The starting design is a helical minibinder of 79 residues, and how it sits on its target, an HTH gntR-type domain-containing protein, cannot be modelled with confidence. All structures and outcomes here are computed predictions, untested by experiment.

Target sequence: MLIRLDQTLDAPLFEQLASGLRASIIDGRLSGGERLPAARELADSLGVNVHTVLRAYHRLRDERLIELHRGRGAVVAVRIGGHAALAGAVYDLVDEAKNHELPEAALLALISEAYRSAPRASGVLRPMPTR

Starting binder sequence: SQAERNARAKAFAMFTFDILDYMLHNNMFTKEEFKEVHSISVEIADAFEEEDYERIYNLAEKLYEKLKEIYKLAIKRQQ

This is the structural model for those sequences.
């Protein structure tokens, strides 16, 4: 499990930790039903205060990405079969965009437009998003 | 309700962690003082693992009171 934390960023450490774990859950690197370390154990491993990990775990629990179990710590929520496929599709899209040297901002704009136009836009481009 | 009491205990604990982070950012702890508050934070982690929300609340109150005591001392040290 790769988590990058940087105390110089504006985002609090607990938000950075939650974001890294969320990404790992969404991309399938942490599988549904997988146990995460106890908060104290993870705090020791990352060199952060235990309350930082508690805040991150409770954020993820509130988002329904993990469950917190008495005496057992955190477990990745099981419901995600389609999320692993979605994460794979996202990585494939990013690879294709980079192969065509599409800047990140342009890629994000295309994604936003496609999402607003779901299902896929007809053969005529929409002049403005209306959803 | 019990769910509301549990939510309040969790919210209070998170509130005390906000104060702890503020005081850390402002260098308001001696090494010994931080050791004390860290120890209480570990007890809170244990209480969360046990889903003992009454204990979470009591420990959060203990942490809050200790943080207030340390804050007063830190301000006095800066005079």
């Amino acid at each position: 499990m790769l988590i990058r934390l940087d105390q110089t960023l504006d985002a609090p450490l607990f938000e950075q930790l939650a974001s890294g774990l969320r990404a790992s859950i969404i991309d399938g690197r942490l599988s549904g039903g997988e146990r995460l370390p106890a908060a104290r154990e993870l705090a020791d491993s990352l060199g952060v205060n235990v309350h930082t990990v508690l805040r991150a775990y409770h954020r993820l629990r509130d988002e329904r990405l993990i469950e917190l179990h008495r005496g057992r710590g955190a477990v990745v929520a099981v419901r995600i079969g389609g999320h692993a496929a979605l994460a794979g599709a996202v990585y494939d899209l990013v690879d294709e965009a980079k192969n065509h040297e599409l800047p990140e901002a342009a890629l994000l704009a295309l994604i936003s437009e496609a999402y607003r136009s779901a299902p896929r836009a007809s053969g005529v481009l929409r002049p403005m998003p209306t959803r | 309700s019990q769910a509301e009491r549990n939510a309040r205990a969790k919210a209070f604990a998170m509130f005390t962690f906000d104060i702890l982070d503020y005081m850390l950012h402002n260098n308001m702890f001696t090494k010994e003082e931080f050791k004390e508050v860290h120890s209480i934070s570990v007890e809170i982690a244990d209480a969360f693992e046990e889903e003992d929300y009454e204990r979470i609340y009591n420990l959060a109150e203990k942490l809050y009171e200790k943080l207030k005591e340390i804050y007063k001392l830190a301000i006095k040290r800066q005079q």

Each variant makes one or more changes to the baseline, meaning the best binder so far, and is compared with it.

## Variant 1: V42L

Does the V42L variant retain less affinity for the target than the starting design?

Prediction: No, it retains about the same. Leu42, in the binder's second helix, lies against target Arg40 and Val50. The original valine has no reliable placement to compare with, and the baseline stays.

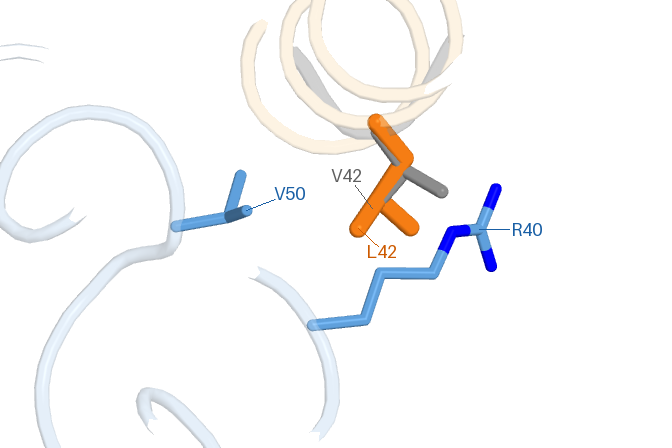
V42L beside target Arg40 and Val50, with the old side chain in gray, the new one in orange and target residues in blue. Dashes in these pictures mark polar contacts in a single prediction; some don't hold up in repeat predictions, and the text doesn't count them.

## Variant 2: E49D

With E49D, would the binder hold the target more firmly?

Prediction: No, about as firmly as before. Aspartate keeps the negative charge at this second-helix position on a shorter side chain. Neither version docks convincingly, and the change is dropped.

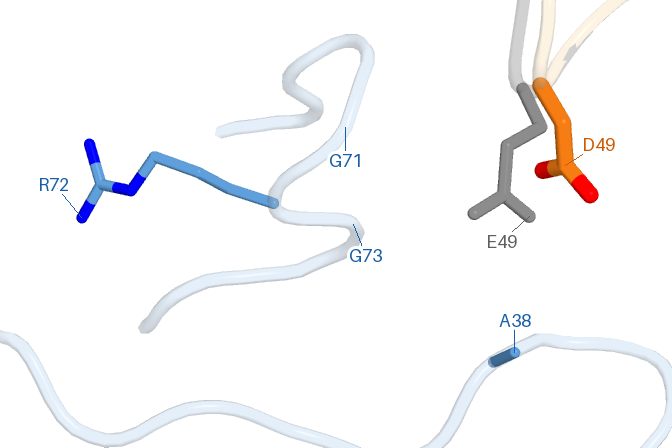
E49D with target Ala38, Gly71, Arg72 and Gly73.

## Variant 3: F17I+A45E

Is F17I+A45E tolerated without loss of affinity?

Prediction: No, affinity is lost. The binder gives up an aromatic ring in its first helix and gains a charge in its second. With no dependable pose before or after, contacts cannot explain the loss, and neither change can be singled out.

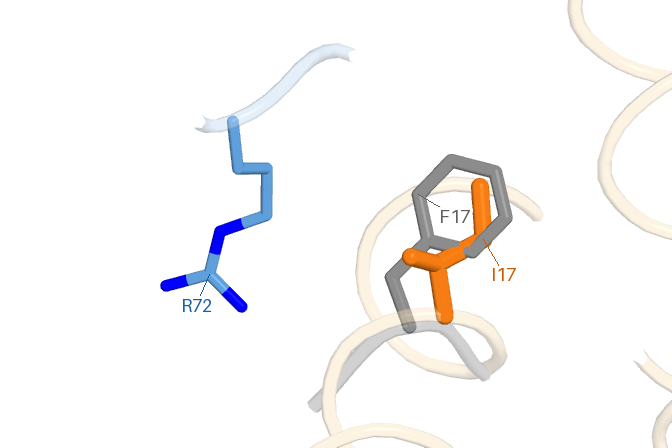
F17I with target Arg72, the old binder laid onto the new pose.

## Variant 4: D21L

How does D21L affect the thermodynamic favourability of binding?

Prediction: It goes down. A hydrophobic side chain replaces an acidic one in the binder's first helix. The charge may be useful, but both poses are too uncertain to say why, and the starting design remains the baseline.

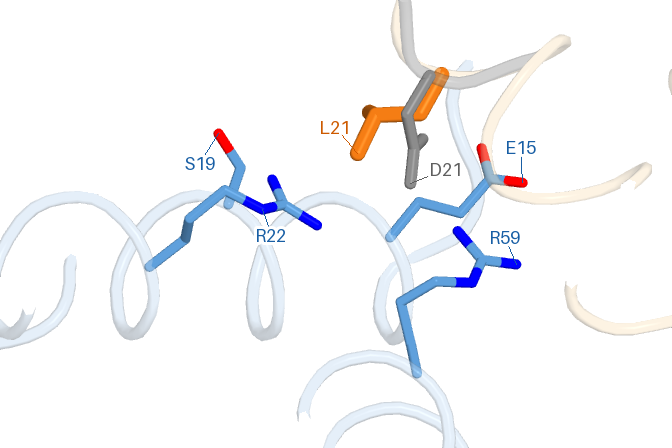
D21L with target Glu15, Ser19, Arg22 and Arg59, the old binder laid onto the new pose.

## Variant 5: K10E

Does the K10E variant retain less affinity than the baseline?

Prediction: No, it holds far more. The binder now takes a well-defined position, with Glu10 in its first helix forming a salt bridge to target Arg61. A lysine there would set one positive charge against another, so the reversal plausibly turns repulsion into attraction. K10E becomes the baseline.

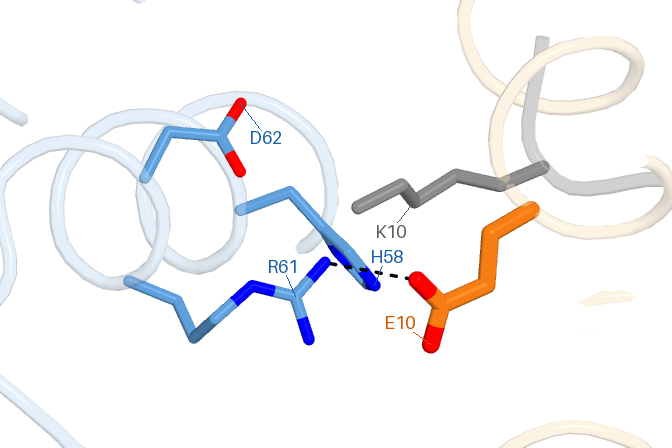
K10E with target His58, Arg61 and Asp62.

## Variant 6: V42L

With V42L added to the K10E baseline, would the binder hold on more firmly?

Prediction: No, about as firmly as before. Binder Val42 only grazes target Val50. The longer leucine rests against Val50 and Arg40 and has a backbone hydrogen bond to Arg40, while binder Phe48 gains contact with target Leu54. These additions bring no clear benefit, so valine stays.

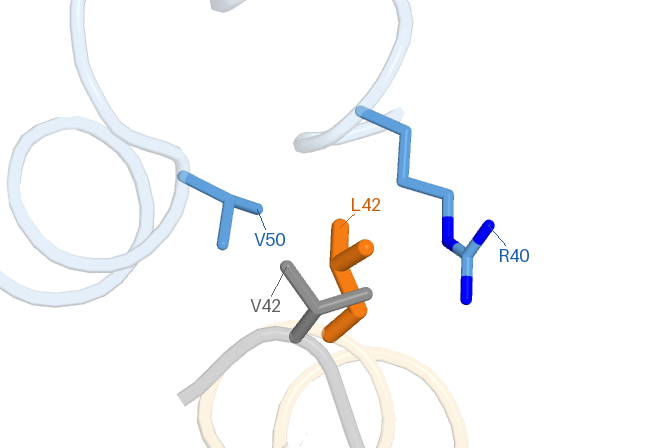
V42L with target Arg40 and Val50.

## Variant 7: L20N

Is L20N tolerated without loss of affinity?

Prediction: No, affinity is lost. Leu20, in the binder's first helix, leans on target His51. Asparagine keeps that contact and adds a hydrogen bond to the histidine. The new bond may not repay the cost of taking a polar amide out of water and losing nonpolar surface. Leucine is kept.

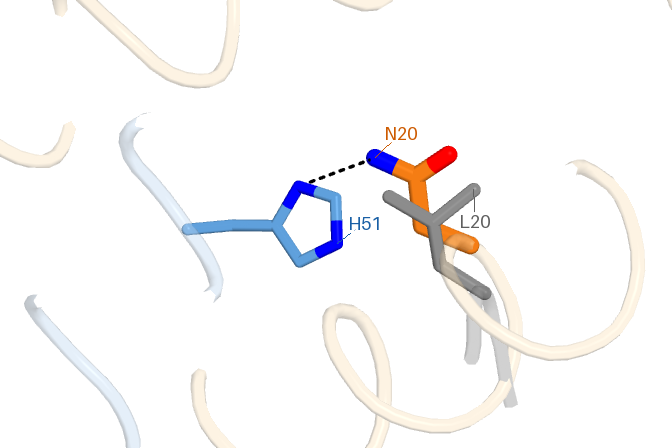
L20N with target His51.

## Variant 8: E51D

How does E51D affect the thermodynamic favourability of binding?

Prediction: It is essentially unaffected. Glu51, in a binder loop, lies along target Arg70 and hydrogen bonds to its backbone. The shorter aspartate keeps the contact but loses the bond. Elsewhere, binder Glu10 gains packing and a hydrogen bond with target His58, which may compensate. The baseline is unchanged.

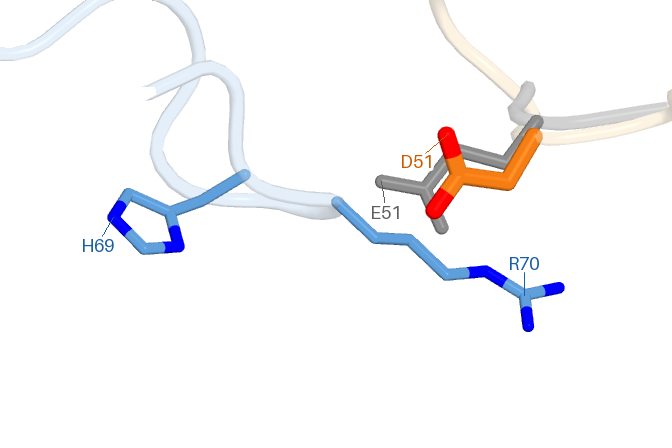
E51D with target His69 and Arg70.

## Variant 9: F48L

Does the F48L variant retain less affinity than the baseline?

Prediction: No, it holds more. Both phenylalanine and leucine at this second-helix position press against target His58, and binder Asp18 now gains packing with target Arg55. The smaller side chain may let the binder settle more comfortably against this target helix. The baseline is now K10E+F48L.

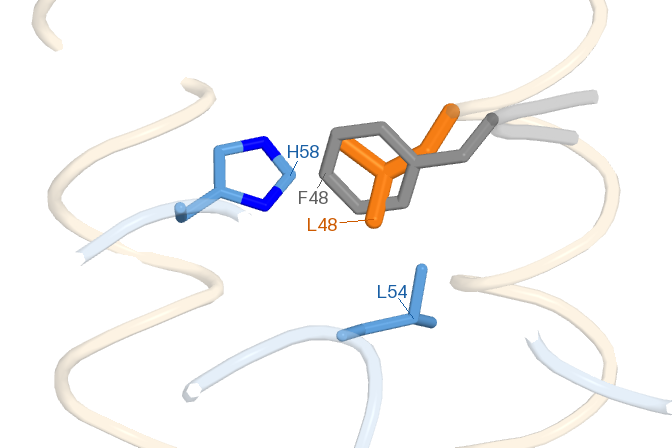
F48L with target Leu54 and His58.

## Variant 10: E10T+F17Q

Would E10T+F17Q give the binder a firmer hold?

Prediction: No, a far weaker one. In the baseline, binder Glu10 pairs with target Arg61, and binder Phe17 lies against target His51 and Leu54. Threonine lacks the charge, glutamine lacks the ring, and the variant can no longer be placed reliably. Either loss could be responsible, and both changes are discarded.

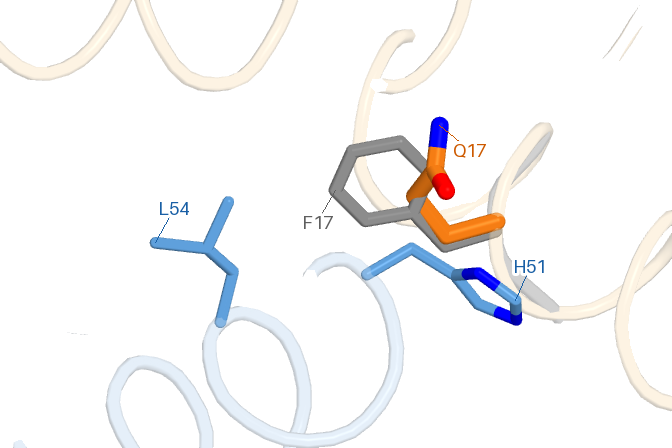
F17Q with target His51 and Leu54, the variant laid onto the earlier design's pose.

## Variant 11: H25T+E50W

Is H25T+E50W tolerated without loss of affinity?

Prediction: No, affinity is lost. His25, in the binder's first helix, brushes target Gln7 and Leu9, whereas threonine finds no lasting partner. At binder position 50, the bulky tryptophan only skims target Arg70, as glutamate does. Losing a negative charge near that arginine may matter, but the two effects cannot be separated. Neither change is kept.

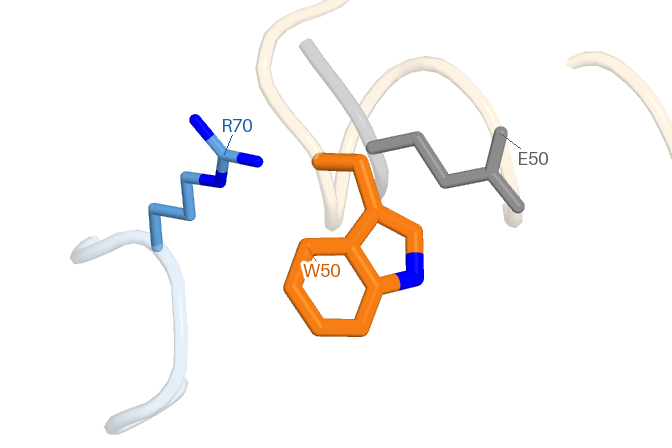
E50W with target Arg70.

## Variant 12: F17L+L48M

What does F17L+L48M do to the thermodynamic favourability of binding?

Prediction: It goes down sharply. In the baseline, binder Phe17 meets target His51 and Leu54, and binder Leu48 meets target His58. Both replacements are hydrophobic, yet the pose becomes uncertain. Shape therefore seems to matter at one or both positions, and the baseline stands.

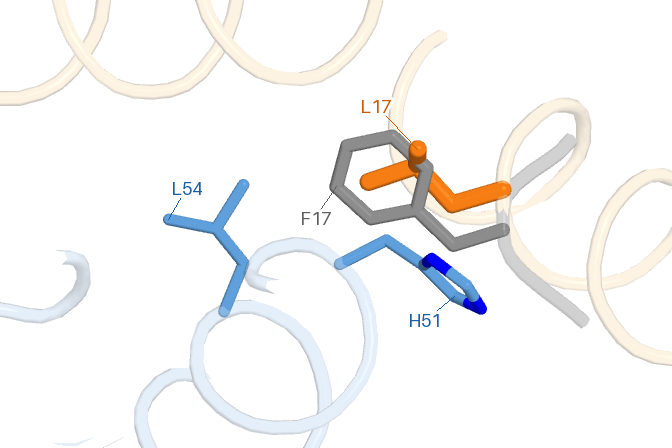
F17L with target His51 and Leu54.

## Variant 13: D21A+E49Q

Does the D21A+E49Q variant retain less affinity than the baseline?

Prediction: Yes, far less. Binder Asp21 lightly contacts target Pro12, Leu13, His51 and Thr52, while alanine just reaches Phe14 and His51. Binder Glu49 brushes target Arg70 and Gly71, and glutamine only Arg70. Such faint contacts hardly explain so large a drop. Removing two negative charges near an arginine-rich surface may contribute, and both acids are retained.

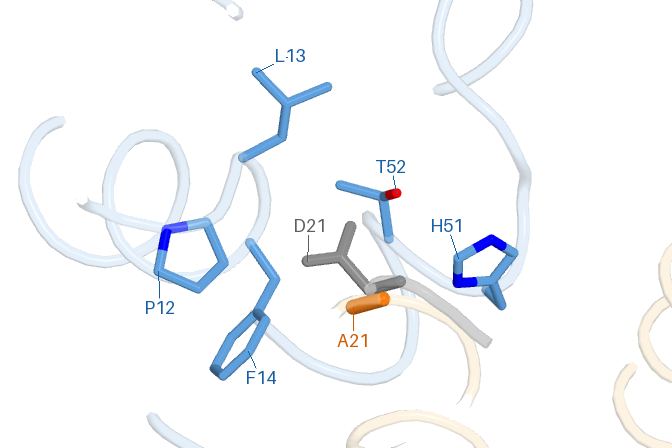
D21A with target Pro12, Leu13, Phe14, His51 and Thr52.

## Variant 14: E51Q

With E51Q, would the binder hold the target more firmly?

Prediction: No, about as firmly as before. Glutamine still lies along target Arg70 but lacks glutamate's hydrogen bond to its backbone, while binder Glu50 gains a backbone hydrogen bond to that arginine. The charge at loop position 51 appears dispensable, though the change is not carried forward.

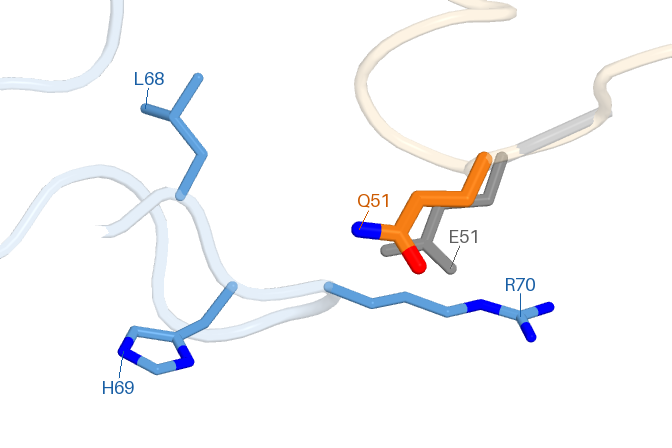
E51Q with target Leu68, His69 and Arg70.

## Variant 15: F17L

Is F17L alone tolerated without loss of affinity?

Prediction: No, a great deal is lost. With leucine replacing the ring that rests on target His51 and Leu54, the binder has no settled pose. This change alone could therefore account for the drop with F17L+L48M. A broad, flat ring probably covers the histidine and leucine in a way a smaller, branched side chain cannot. Binder Phe17 stays.

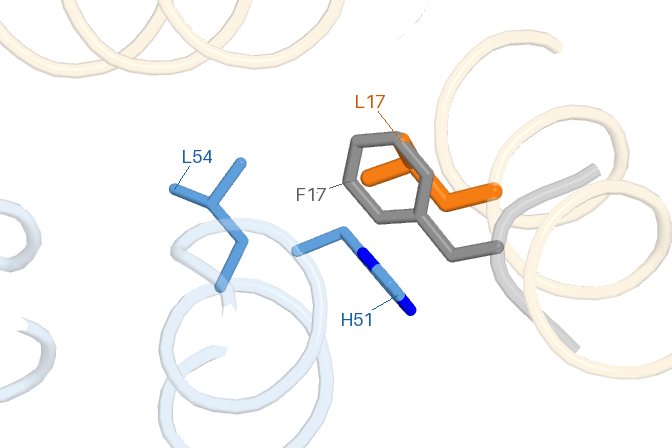
The single change F17L with target His51 and Leu54.

## Variant 16: V42L+E51M

How does V42L+E51M affect the thermodynamic favourability of binding?

Prediction: It goes up. Where binder Val42 scarcely reaches target Arg40 and Val50, leucine packs against both and has a backbone hydrogen bond to Arg40. Binder Met51 gives up glutamate's bond to the backbone of target Arg70 but lies across both His69 and Arg70. Binder Leu48 also gains contact with target Leu54, and binder Glu50 a backbone hydrogen bond to target Arg70.

Broader packing is a likely reason for the gain. V42L alone is neutral on earlier baselines and E51M is not tried alone, so the credit belongs to the pair. Both join the baseline.

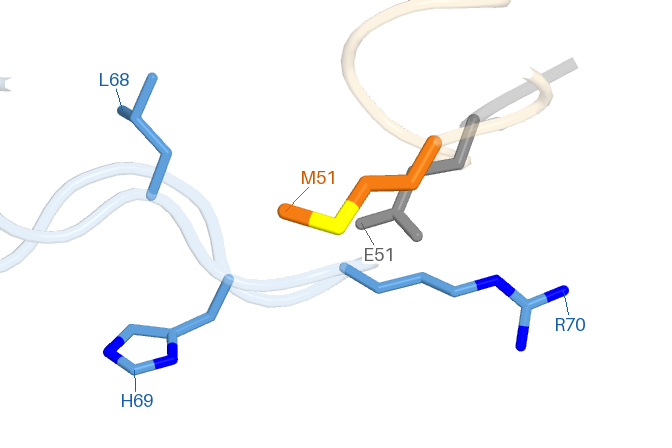
E51M with target Leu68, His69 and Arg70.

## Variant 17: L24N

Does the L24N variant retain less affinity than the baseline?

Prediction: Yes, it retains less. Leu24, in the binder's first helix, makes glancing contact with target Asn49 and His51, and asparagine with Asn49 alone. That small difference explains little, though asparagine's lower tendency to form helices may play a part. Leucine is kept.

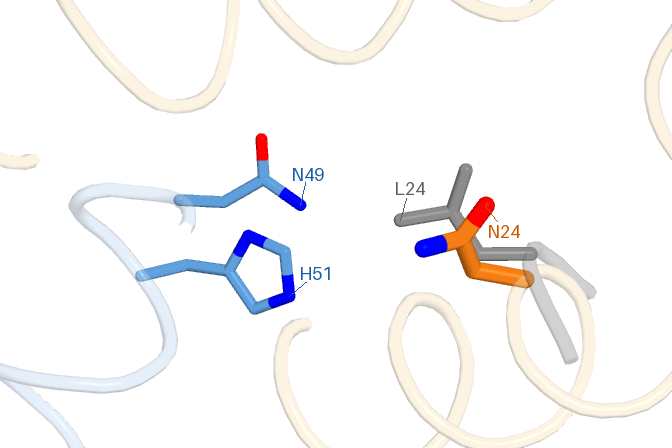
L24N with target Asn49 and His51.

## Variant 18: L20I

Would L20I make the binder hold on more firmly?

Prediction: No, about as firmly as before. Isoleucine sits against target His51 as leucine does. Binder Asp21 gains a hydrogen bond to that histidine, and binder Phe34 and Ala45 meet target Asn49 and Leu54 respectively, without clear benefit. Set beside L20N, this suggests that nonpolar character matters more here than exact branching. The baseline stays.

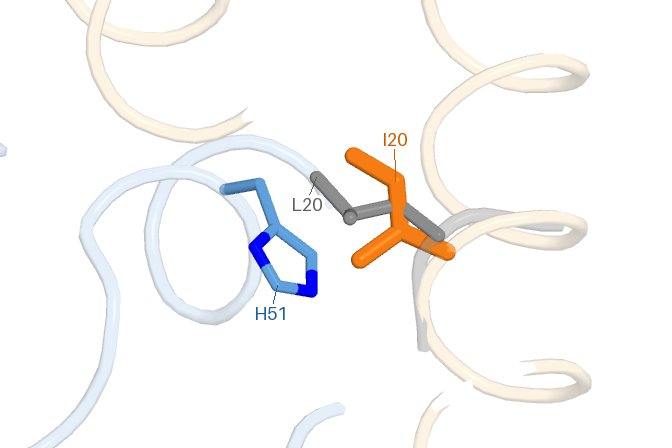
L20I with target His51.

## Variant 19: D21Y

Is D21Y tolerated without loss of affinity?

Prediction: No, the loss is large. Binder Asp21 only grazes target Pro12 and His51, whereas tyrosine packs against target Pro12 and Leu13 and hydrogen bonds to the Leu13 backbone. The added contacts do not explain the result. Every variant that replaces Asp21 fares worse, suggesting that a small, acidic side chain suits this spot. The change is dropped.

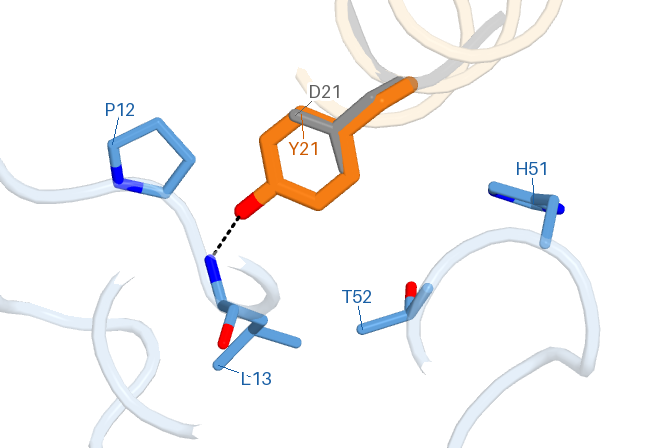
D21Y with target Pro12, Leu13, His51 and Thr52.

## The final design and what the target wants

The best design of the series carries K10E+V42L+F48L+E51M. It ranks far above the start, and its interface is predicted with confidence.

Final binder sequence: SQAERNARAEAFAMFTFDILDYMLHNNMFTKEEFKEVHSISLEIADALEEMDYERIYNLAEKLYEKLKEIYKLAIKRQQ

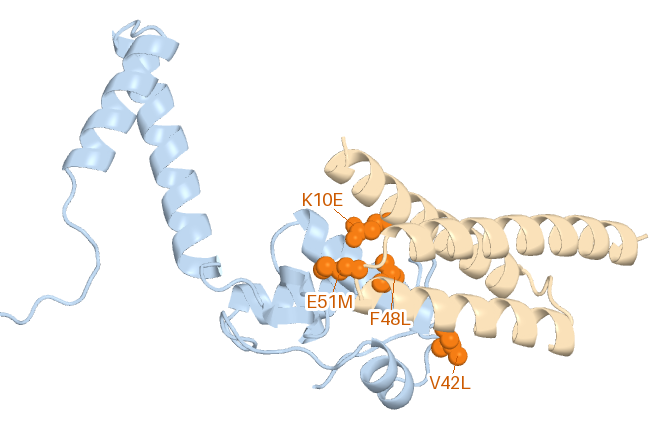
The whole final complex, with the target in pale blue, the binder in pale orange and side chains that differ from the start as orange spheres.

On the binder's first helix, the predictions most clearly favor glutamate at position 10, paired with target Arg61, and phenylalanine at 17, against target His51 and Leu54. They also favor leucine or isoleucine at 20, aspartate at 21 and leucine over asparagine at 24.

On the second helix and the following loop, they favor leucine over phenylalanine at 48, against target Leu54 and His58. As a pair, they favor leucine at 42, against target Arg40 and Val50, and methionine at 51, against target His69 and Arg70.

The rest of the modelled interface includes binder Met14 against target Arg55 and His58, and salt bridges from binder Asp18 and Asp46 to target Arg55 and Arg40 respectively, though no variant tests these three positions. Binder Glu49 and Glu50 add backbone hydrogen bonds with target Gly71 and Arg70.

Overall, the predictions favor acidic side chains facing the target's helical arginines, around a well-fitted hydrophobic centre. They argue against lysine at binder position 10, losing the ring at 17, asparagine at 20 or 24, and hydrophobic or bulky replacements at 21, even when a replacement adds contacts.